The target was an SRPBCC domain-containing protein from Actinomycetes.

Target sequence: MSTDTAPQTEAGRIEIEREFPAARERVFARWTDAEALGRWFAPPGYSTLHSESDPRPGGAWRLDFRADTGDHRYTERGEFREVRPFERLVLTLTQFDDEHANPNTLVSVSLDDIGTPGAPRTRMRFVQSGYRSPALRDDNEQGWRECFDGLARELKRAETRRSA

Starting minibinder sequence: GEISEEELWVIYDELEKEYLDVNFMRKYLQVEEGAEEMDELLAEVERYLEELKGIRPSEGSEERAEEIRRRIEAILSRLRRLLGLQ

Folding the sequences together gives this model.
Amino acid sequence: MSTDTAPQTEAGRIEIEREFPAARERVFARWTDAEALGRWFAPPGYSTLHSESDPRPGGAWRLDFRADTGDHRYTERGEFREVRPFERLVLTLTQFDDEHANPNTLVSVSLDDIGTPGAPRTRMRFVQSGYRSPALRDDNEQGWRECFDGLARELKRAETRRSA
Amino acid sequence: GEISEEELWVIYDELEKEYLDVNFMRKYLQVEEGAEEMDELLAEVERYLEELKGIRPSEGSEERAEEIRRRIEAILSRLRRLLGLQ
């Protein structure tokens, strides 16, 4: 890993590349449709109480979560900064929990069509920056990888039919 | 004629892709004129996509799949006009 003079954002940067057996339109819909977000975005042990998504530059998004056991609740929310249909999203993300908000982070999602006729496939490049420490970054990266397993399950129905 | 399961999936994926494009643009463009009609047309496309998924390889299945494709494409074309897309 480079030690060059990157800004503070490099220390708090997550980069995940993932492939899905689905067209970009399907993956993009799972990131922008409020109901879809509510089905896969919650971390393990939490359920979604509310979801909103206005996927236009300046549009707001929000998800409210509740622990499956106990009374803990928290919110993730932000604004879309760039929306290129089916190709790219840039959005802010801040987690709100009890007494303090976590640092505001910036998320980008880029989608590339790498499929062939009859076998749609998307490469997603996820980048998030703004975490304060490597430990916090690593915990959040693990959480994202688990969420992306959920996203893969959400998309699997078309793959299962074709992969038989 | 008979359509294979693989050929049916190709048709379905192409049509679903077009549907998802139009469905997103419906929300993204925030066109109020004709909103109820557009929602009804999108629901109709969804129903045809489900019917297409249910087709089994058998004699006549190719003709049925092509009929459904033509109907979906006509509806999507109308939706694009209502949205001001081409």

All structures and outcomes here came from computed predictions, not from measurements.

Computationally, the mutant carrying M25Y bound more favorably than the starting design. On the binder's first helix, M25 had only grazed target P85, whereas the tyrosine packed against it. Aromatic rings stack well on proline, which probably explained the gain, even though binder E16 lost a salt bridge to target R157. This mutant became the running best.

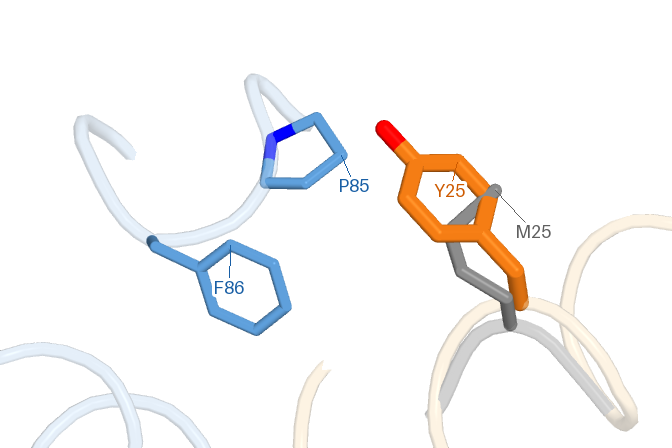
M25Y beside target P85 and F86, with the old side chain in gray, the new one in orange and target residues in blue. Each close-up shows one of several predicted models, with close polar atoms joined by dashes; a bond that most other predictions lack is treated as absent in the text.

F24Y was predicted to weaken affinity for the target greatly. Binder F24, on the first helix, had nestled against target F28, P55, P85 and F86. The mutant could not be placed reliably on the target, so its contacts were unknown, but this nonpolar pocket may have been a poor place for an added hydroxyl.

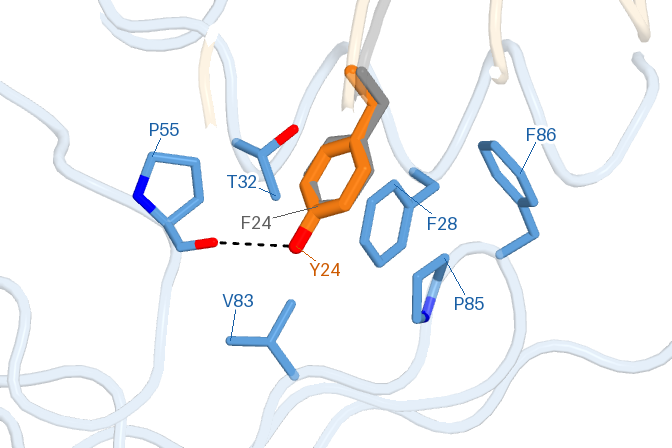
F24Y among target F28, T32, P55, V83, P85 and F86.

With W9Q+F24Q applied, modelled binding was sharply reduced. In the running best, W9 on the first helix had rested against target R157 while F24 filled the pocket; the mutant had no dependable bound structure. A polar amide in place of the phenyl ring was a likely cause, although the two substitutions were not tested separately.

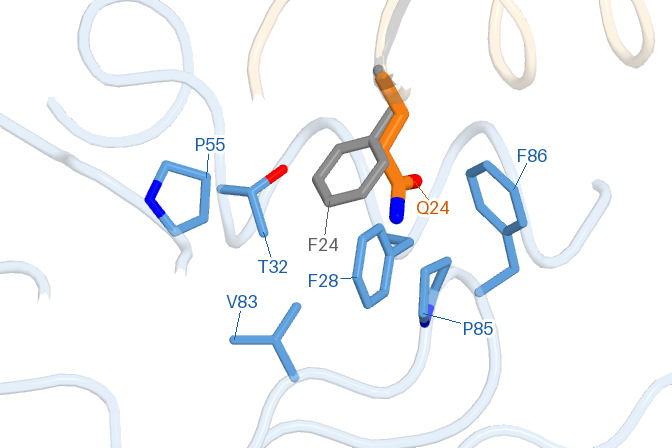
F24Q laid onto the earlier design's pose, with target F28, T32, P55, V83, P85 and F86.

Binding under E16D was predicted to be severely impaired. Binder E16, midway along the first helix, had lain against target R26 and formed a salt bridge with it. No trustworthy pose emerged for the mutant. Aspartate kept the charge but was one methylene shorter, which suggested that reach mattered here.

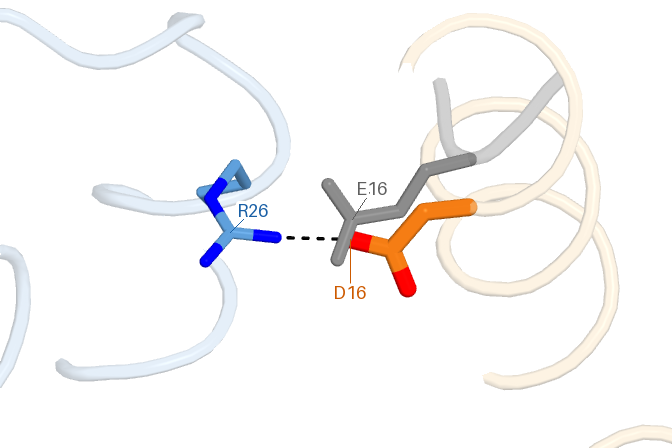
E16D beside target R26.

For Y28K, the predicted outcome was a large loss of affinity. Near the end of the first helix, Y28 had covered target R56, P57 and V83, and the lysine mutant could not be positioned with confidence. Lysine presumably lacked the broad face needed for that surface and may also have been repelled by the arginine.

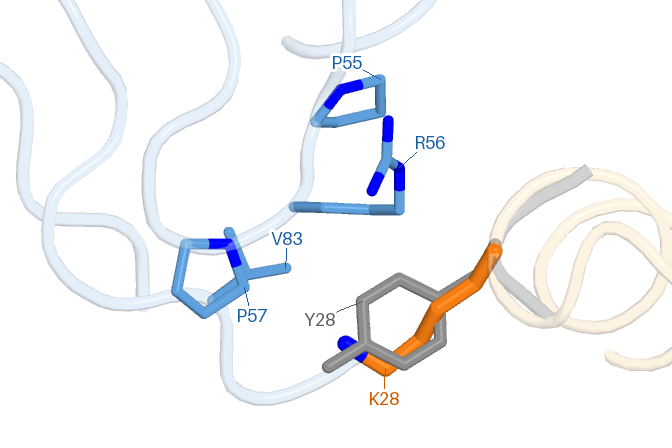
Y28K laid onto the earlier design's pose, with target P55, R56, P57 and V83.

Computationally, the binder carrying D21R bound far more favorably than the running best. D21, on the first helix, had contacted only target F86. Arginine kept that contact and added packing and a salt bridge with target E25, while binder Y25 also came to rest on F86. Replacing a short acid with a long basic side chain near a glutamate plausibly accounted for the gain. The running best now carried D21R+M25Y.

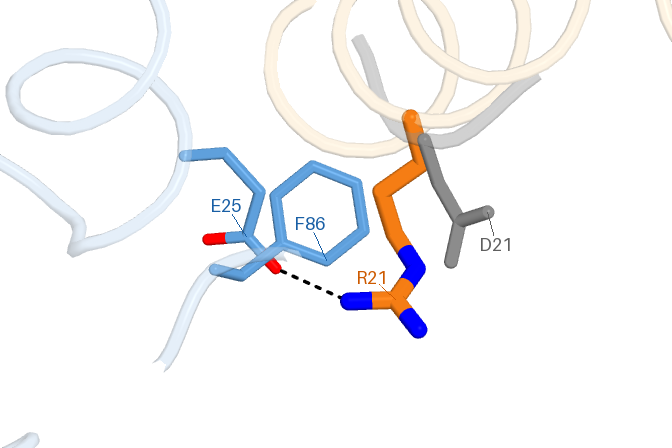
D21R with target E25 and F86.

R21Y+Q30G greatly weakened the predicted affinity. Tyrosine at binder position 21 still met target F86 but no longer engaged E25, and binder Y25 lost its own contact with F86. In the loop after the first helix, glycine gave up the hydrogen bond and packing that Q30 had made with target R56. Either substitution, or both, could have been responsible.

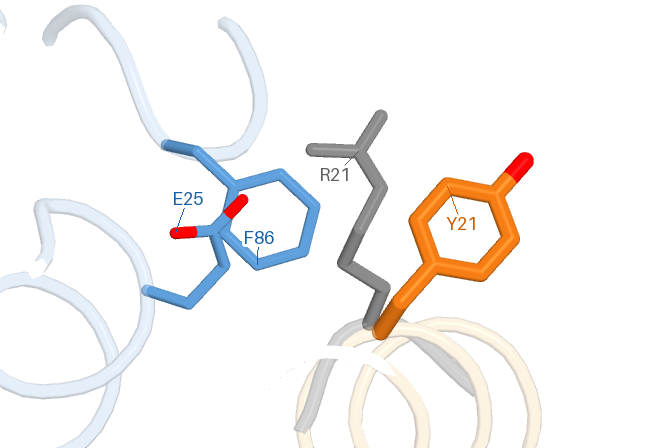
R21Y with target E25 and F86.

With V10R+F24L applied, binding was expected to be reduced. V10, on the first helix, had brushed target G118, and arginine found no lasting partner. Leucine at position 24 retained target F28, P55, P85 and F86 but lost T32, and binder E16 stopped packing against target R26. The smaller side chain may have filled the pocket less well, though its effect could not be separated from that of V10R.

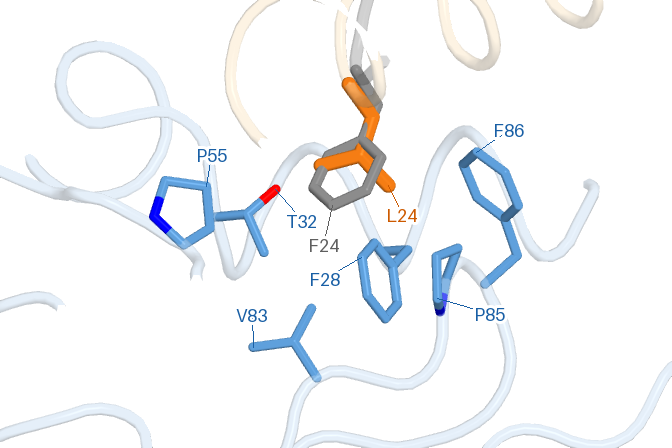
F24L among target F28, T32, P55, V83, P85 and F86.

Predicted binding under R71K was essentially preserved. This position lay on the binder's third helix, where neither arginine nor lysine made sustained contact with the target. The substitution was not carried forward.

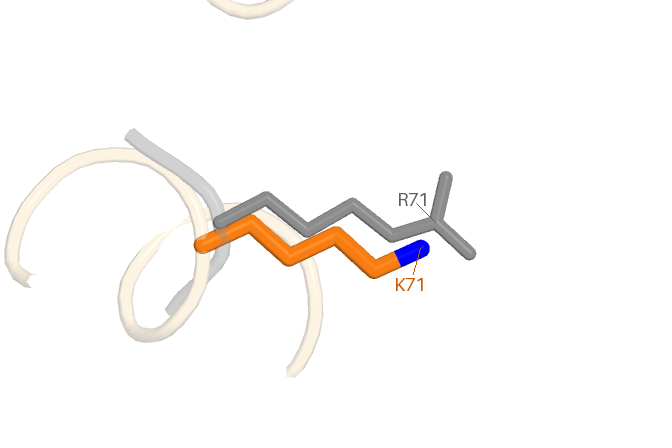
R71K, with no target residue close enough to be drawn.

For R56H, the predicted outcome was no appreciable change in affinity. Binder R56, distinct from the target arginine of the same number, sat in a loop without a steady partner on the target, and histidine found none either. The running best stayed as it was.

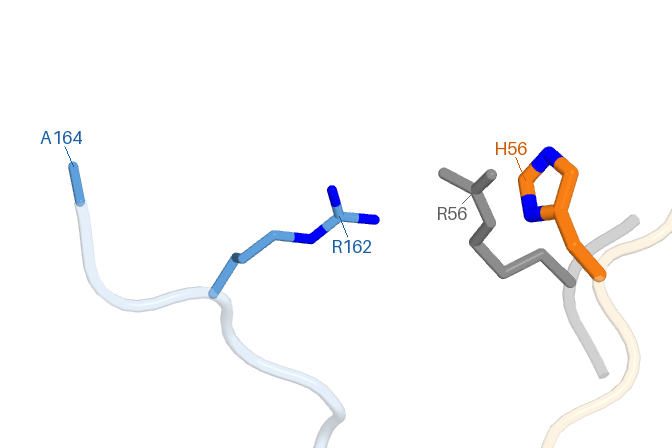
Binder R56H with target R162 and A164.

Computationally, the binder carrying Q30D bound comparably to the running best. The binder's loop glutamine had hydrogen-bonded to target R56 and packed against it, and aspartate replaced both interactions with a salt bridge. The added charge attraction seemed roughly to offset what was lost, and Q30 was retained.

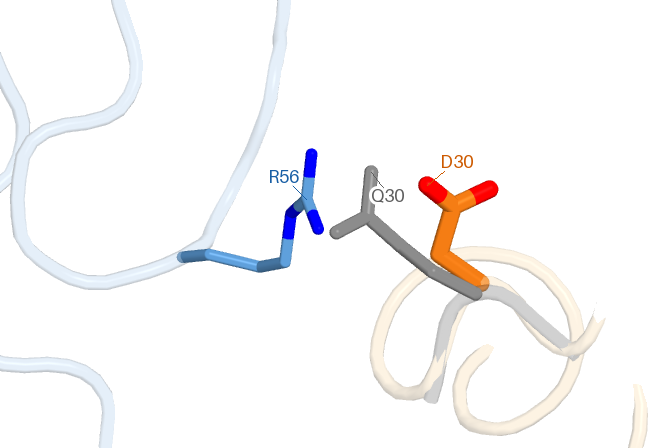
Q30D beside target R56.

F24H weakened the computed affinity by a wide margin. Histidine still touched target F28, P85 and F86 but lost T32 and P55. Binder Y28 picked up target P55, and binder R21 came close to the like-charged target R24. As with the earlier replacements of F24, the pocket appeared to prefer a large, wholly nonpolar ring.

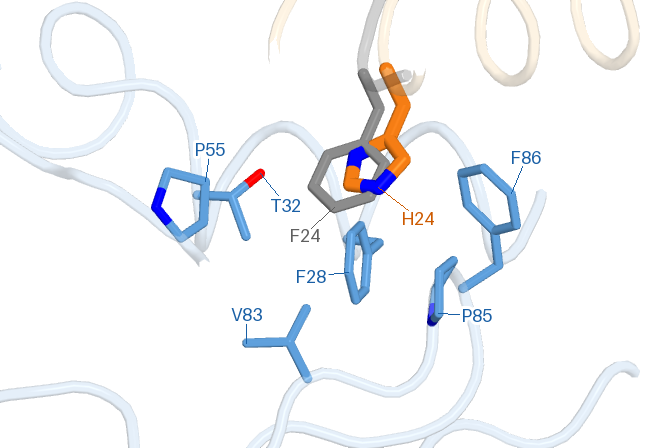
F24H among target F28, T32, P55, V83, P85 and F86.

With W9H+V10I applied, binding was predicted to be roughly maintained. Histidine only skimmed target R157, against which the tryptophan had packed, while isoleucine made firmer contact with target G118 than valine had. These changes may have cancelled, or neither may have mattered much. Neither substitution was kept.

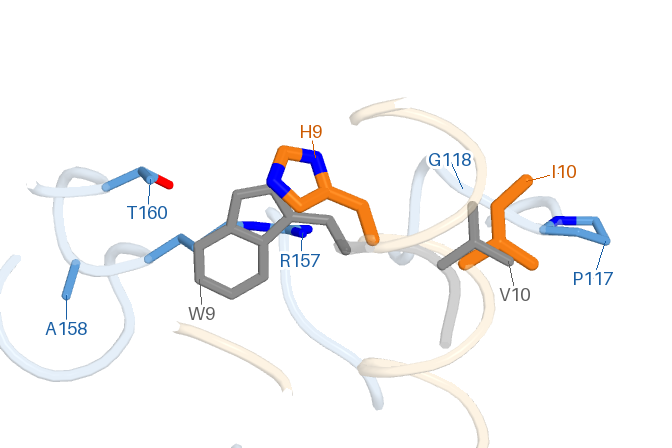
W9H+V10I with target P117, G118, R157, A158 and T160.

Modelled binding under D13E was about the same. D13, on the first helix, had formed a salt bridge with target R157. The longer glutamate kept it and also reached target P120, but that extra contact apparently added little. The running best remained D21R+M25Y.

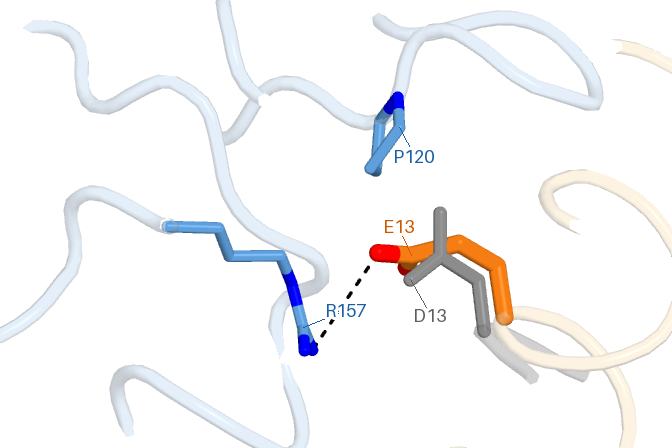
D13E with target P120 and R157.

For L20F+K27E, both on the first helix, the predicted outcome was a large loss of affinity. Phenylalanine kept the leucine's contacts with target E25 and R26 and added A29, while binder D13 gained packing against target P120. K27 had lightly touched target R56; glutamate made a backbone hydrogen bond with that residue but sat near the acidic target D33. Charge repulsion or crowding by the larger ring could have outweighed the new contacts, and the pair did not reveal which.

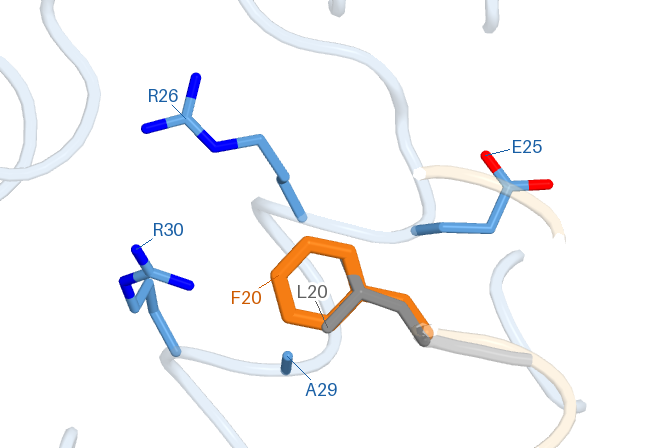
L20F with target E25, R26, A29 and R30.

Computationally, the binder carrying V10M+D13Y bound more favorably than the running best. Methionine made only glancing contact with target P117 and G118, much as valine had with G118. Tyrosine traded the salt bridge with target R157 for packing against G118, P120 and E159 and a hydrogen bond to E159. Binder K53, on the second helix, gained backbone-mediated hydrogen bonds with target A158 and R161. Against this, binder W9 left target R157, binder E16 lost its packing with target R26, and binder R21 neared target R24. The tyrosine's broad contact with the target loops was a plausible explanation, but no mutant isolated it. Both substitutions joined the running best.

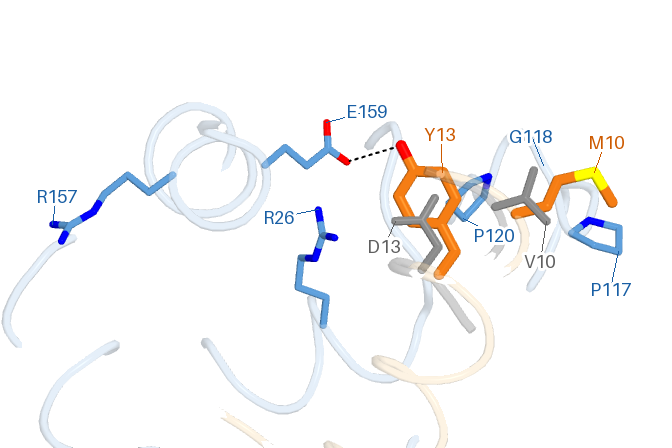
V10M+D13Y with target R26, P117, G118, P120, R157 and E159.

Y12M was predicted to weaken affinity. On the first helix, Y12 had made only marginal contact with target R26 and A158, and methionine held no steady contact. Neighboring Y13 lost its packing with target G118 and its hydrogen bond to E159, while gaining contact with A23. Binder W9 and M10 settled against target P120 and G118, respectively, and binder R21 moved away from target R24. Y12 may therefore have contributed indirectly, by helping to position Y13.

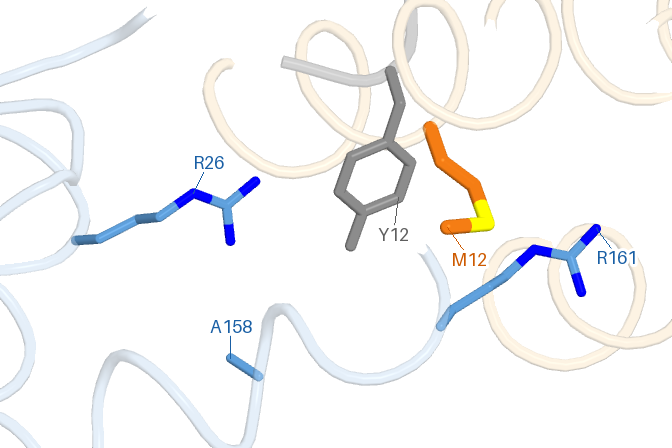
Y12M with target R26, A158 and R161.

The best design overall carried V10M+D13Y+D21R+M25Y. Its interface was modelled with confidence, and it was predicted to bind far better than the starting design.

Final sequence: GEISEEELWMIYYELEKEYLRVNFYRKYLQVEEGAEEMDELLAEVERYLEELKGIRPSEGSEERAEEIRRRIEAILSRLRRLLGLQ

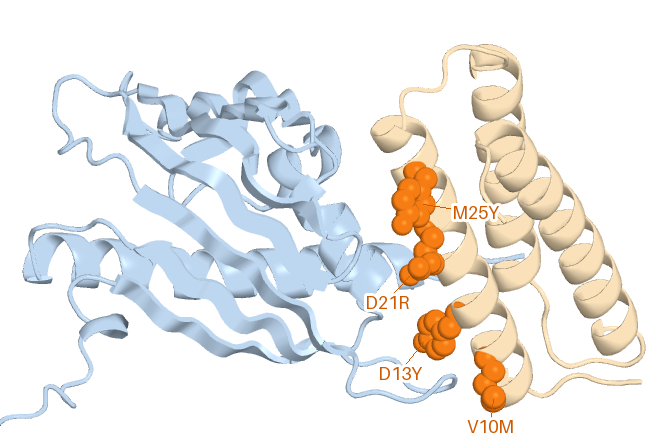
The whole final complex, with the target in pale blue, the binder in pale orange and the side chains that differ from the start as orange spheres.

Taken together, the predictions favored an interface carried by the binder's first helix. At position 24 they favored phenylalanine, seated against target F28, P55, P85 and F86; every mutant with a smaller or more polar residue there fared worse. Around it they favored tyrosine at position 25, against target P85 and F86, and at position 28, against target R56 and V83. The target's adjacent E25 and R26 were best met by long side chains of opposite charge, arginine at position 21 and glutamate at position 16, with binder L20 lying against both. Tyrosine at position 13, introduced together with methionine at position 10, suited the target loops around P120 and E159. Tyrosine was also worth keeping at position 12, while either glutamine or aspartate at position 30 served to engage target R56.

The predictions argued against replacing binder F24, shortening E16 or putting lysine at position 28. With less certainty about which substitution was at fault, they also disfavored giving up R21 and Q30 together, and combining a bulkier residue at position 20 with an acid at position 27, near target D33. The substitutions tried at binder positions 56 and 71, which had no steady target contact, brought no predicted benefit.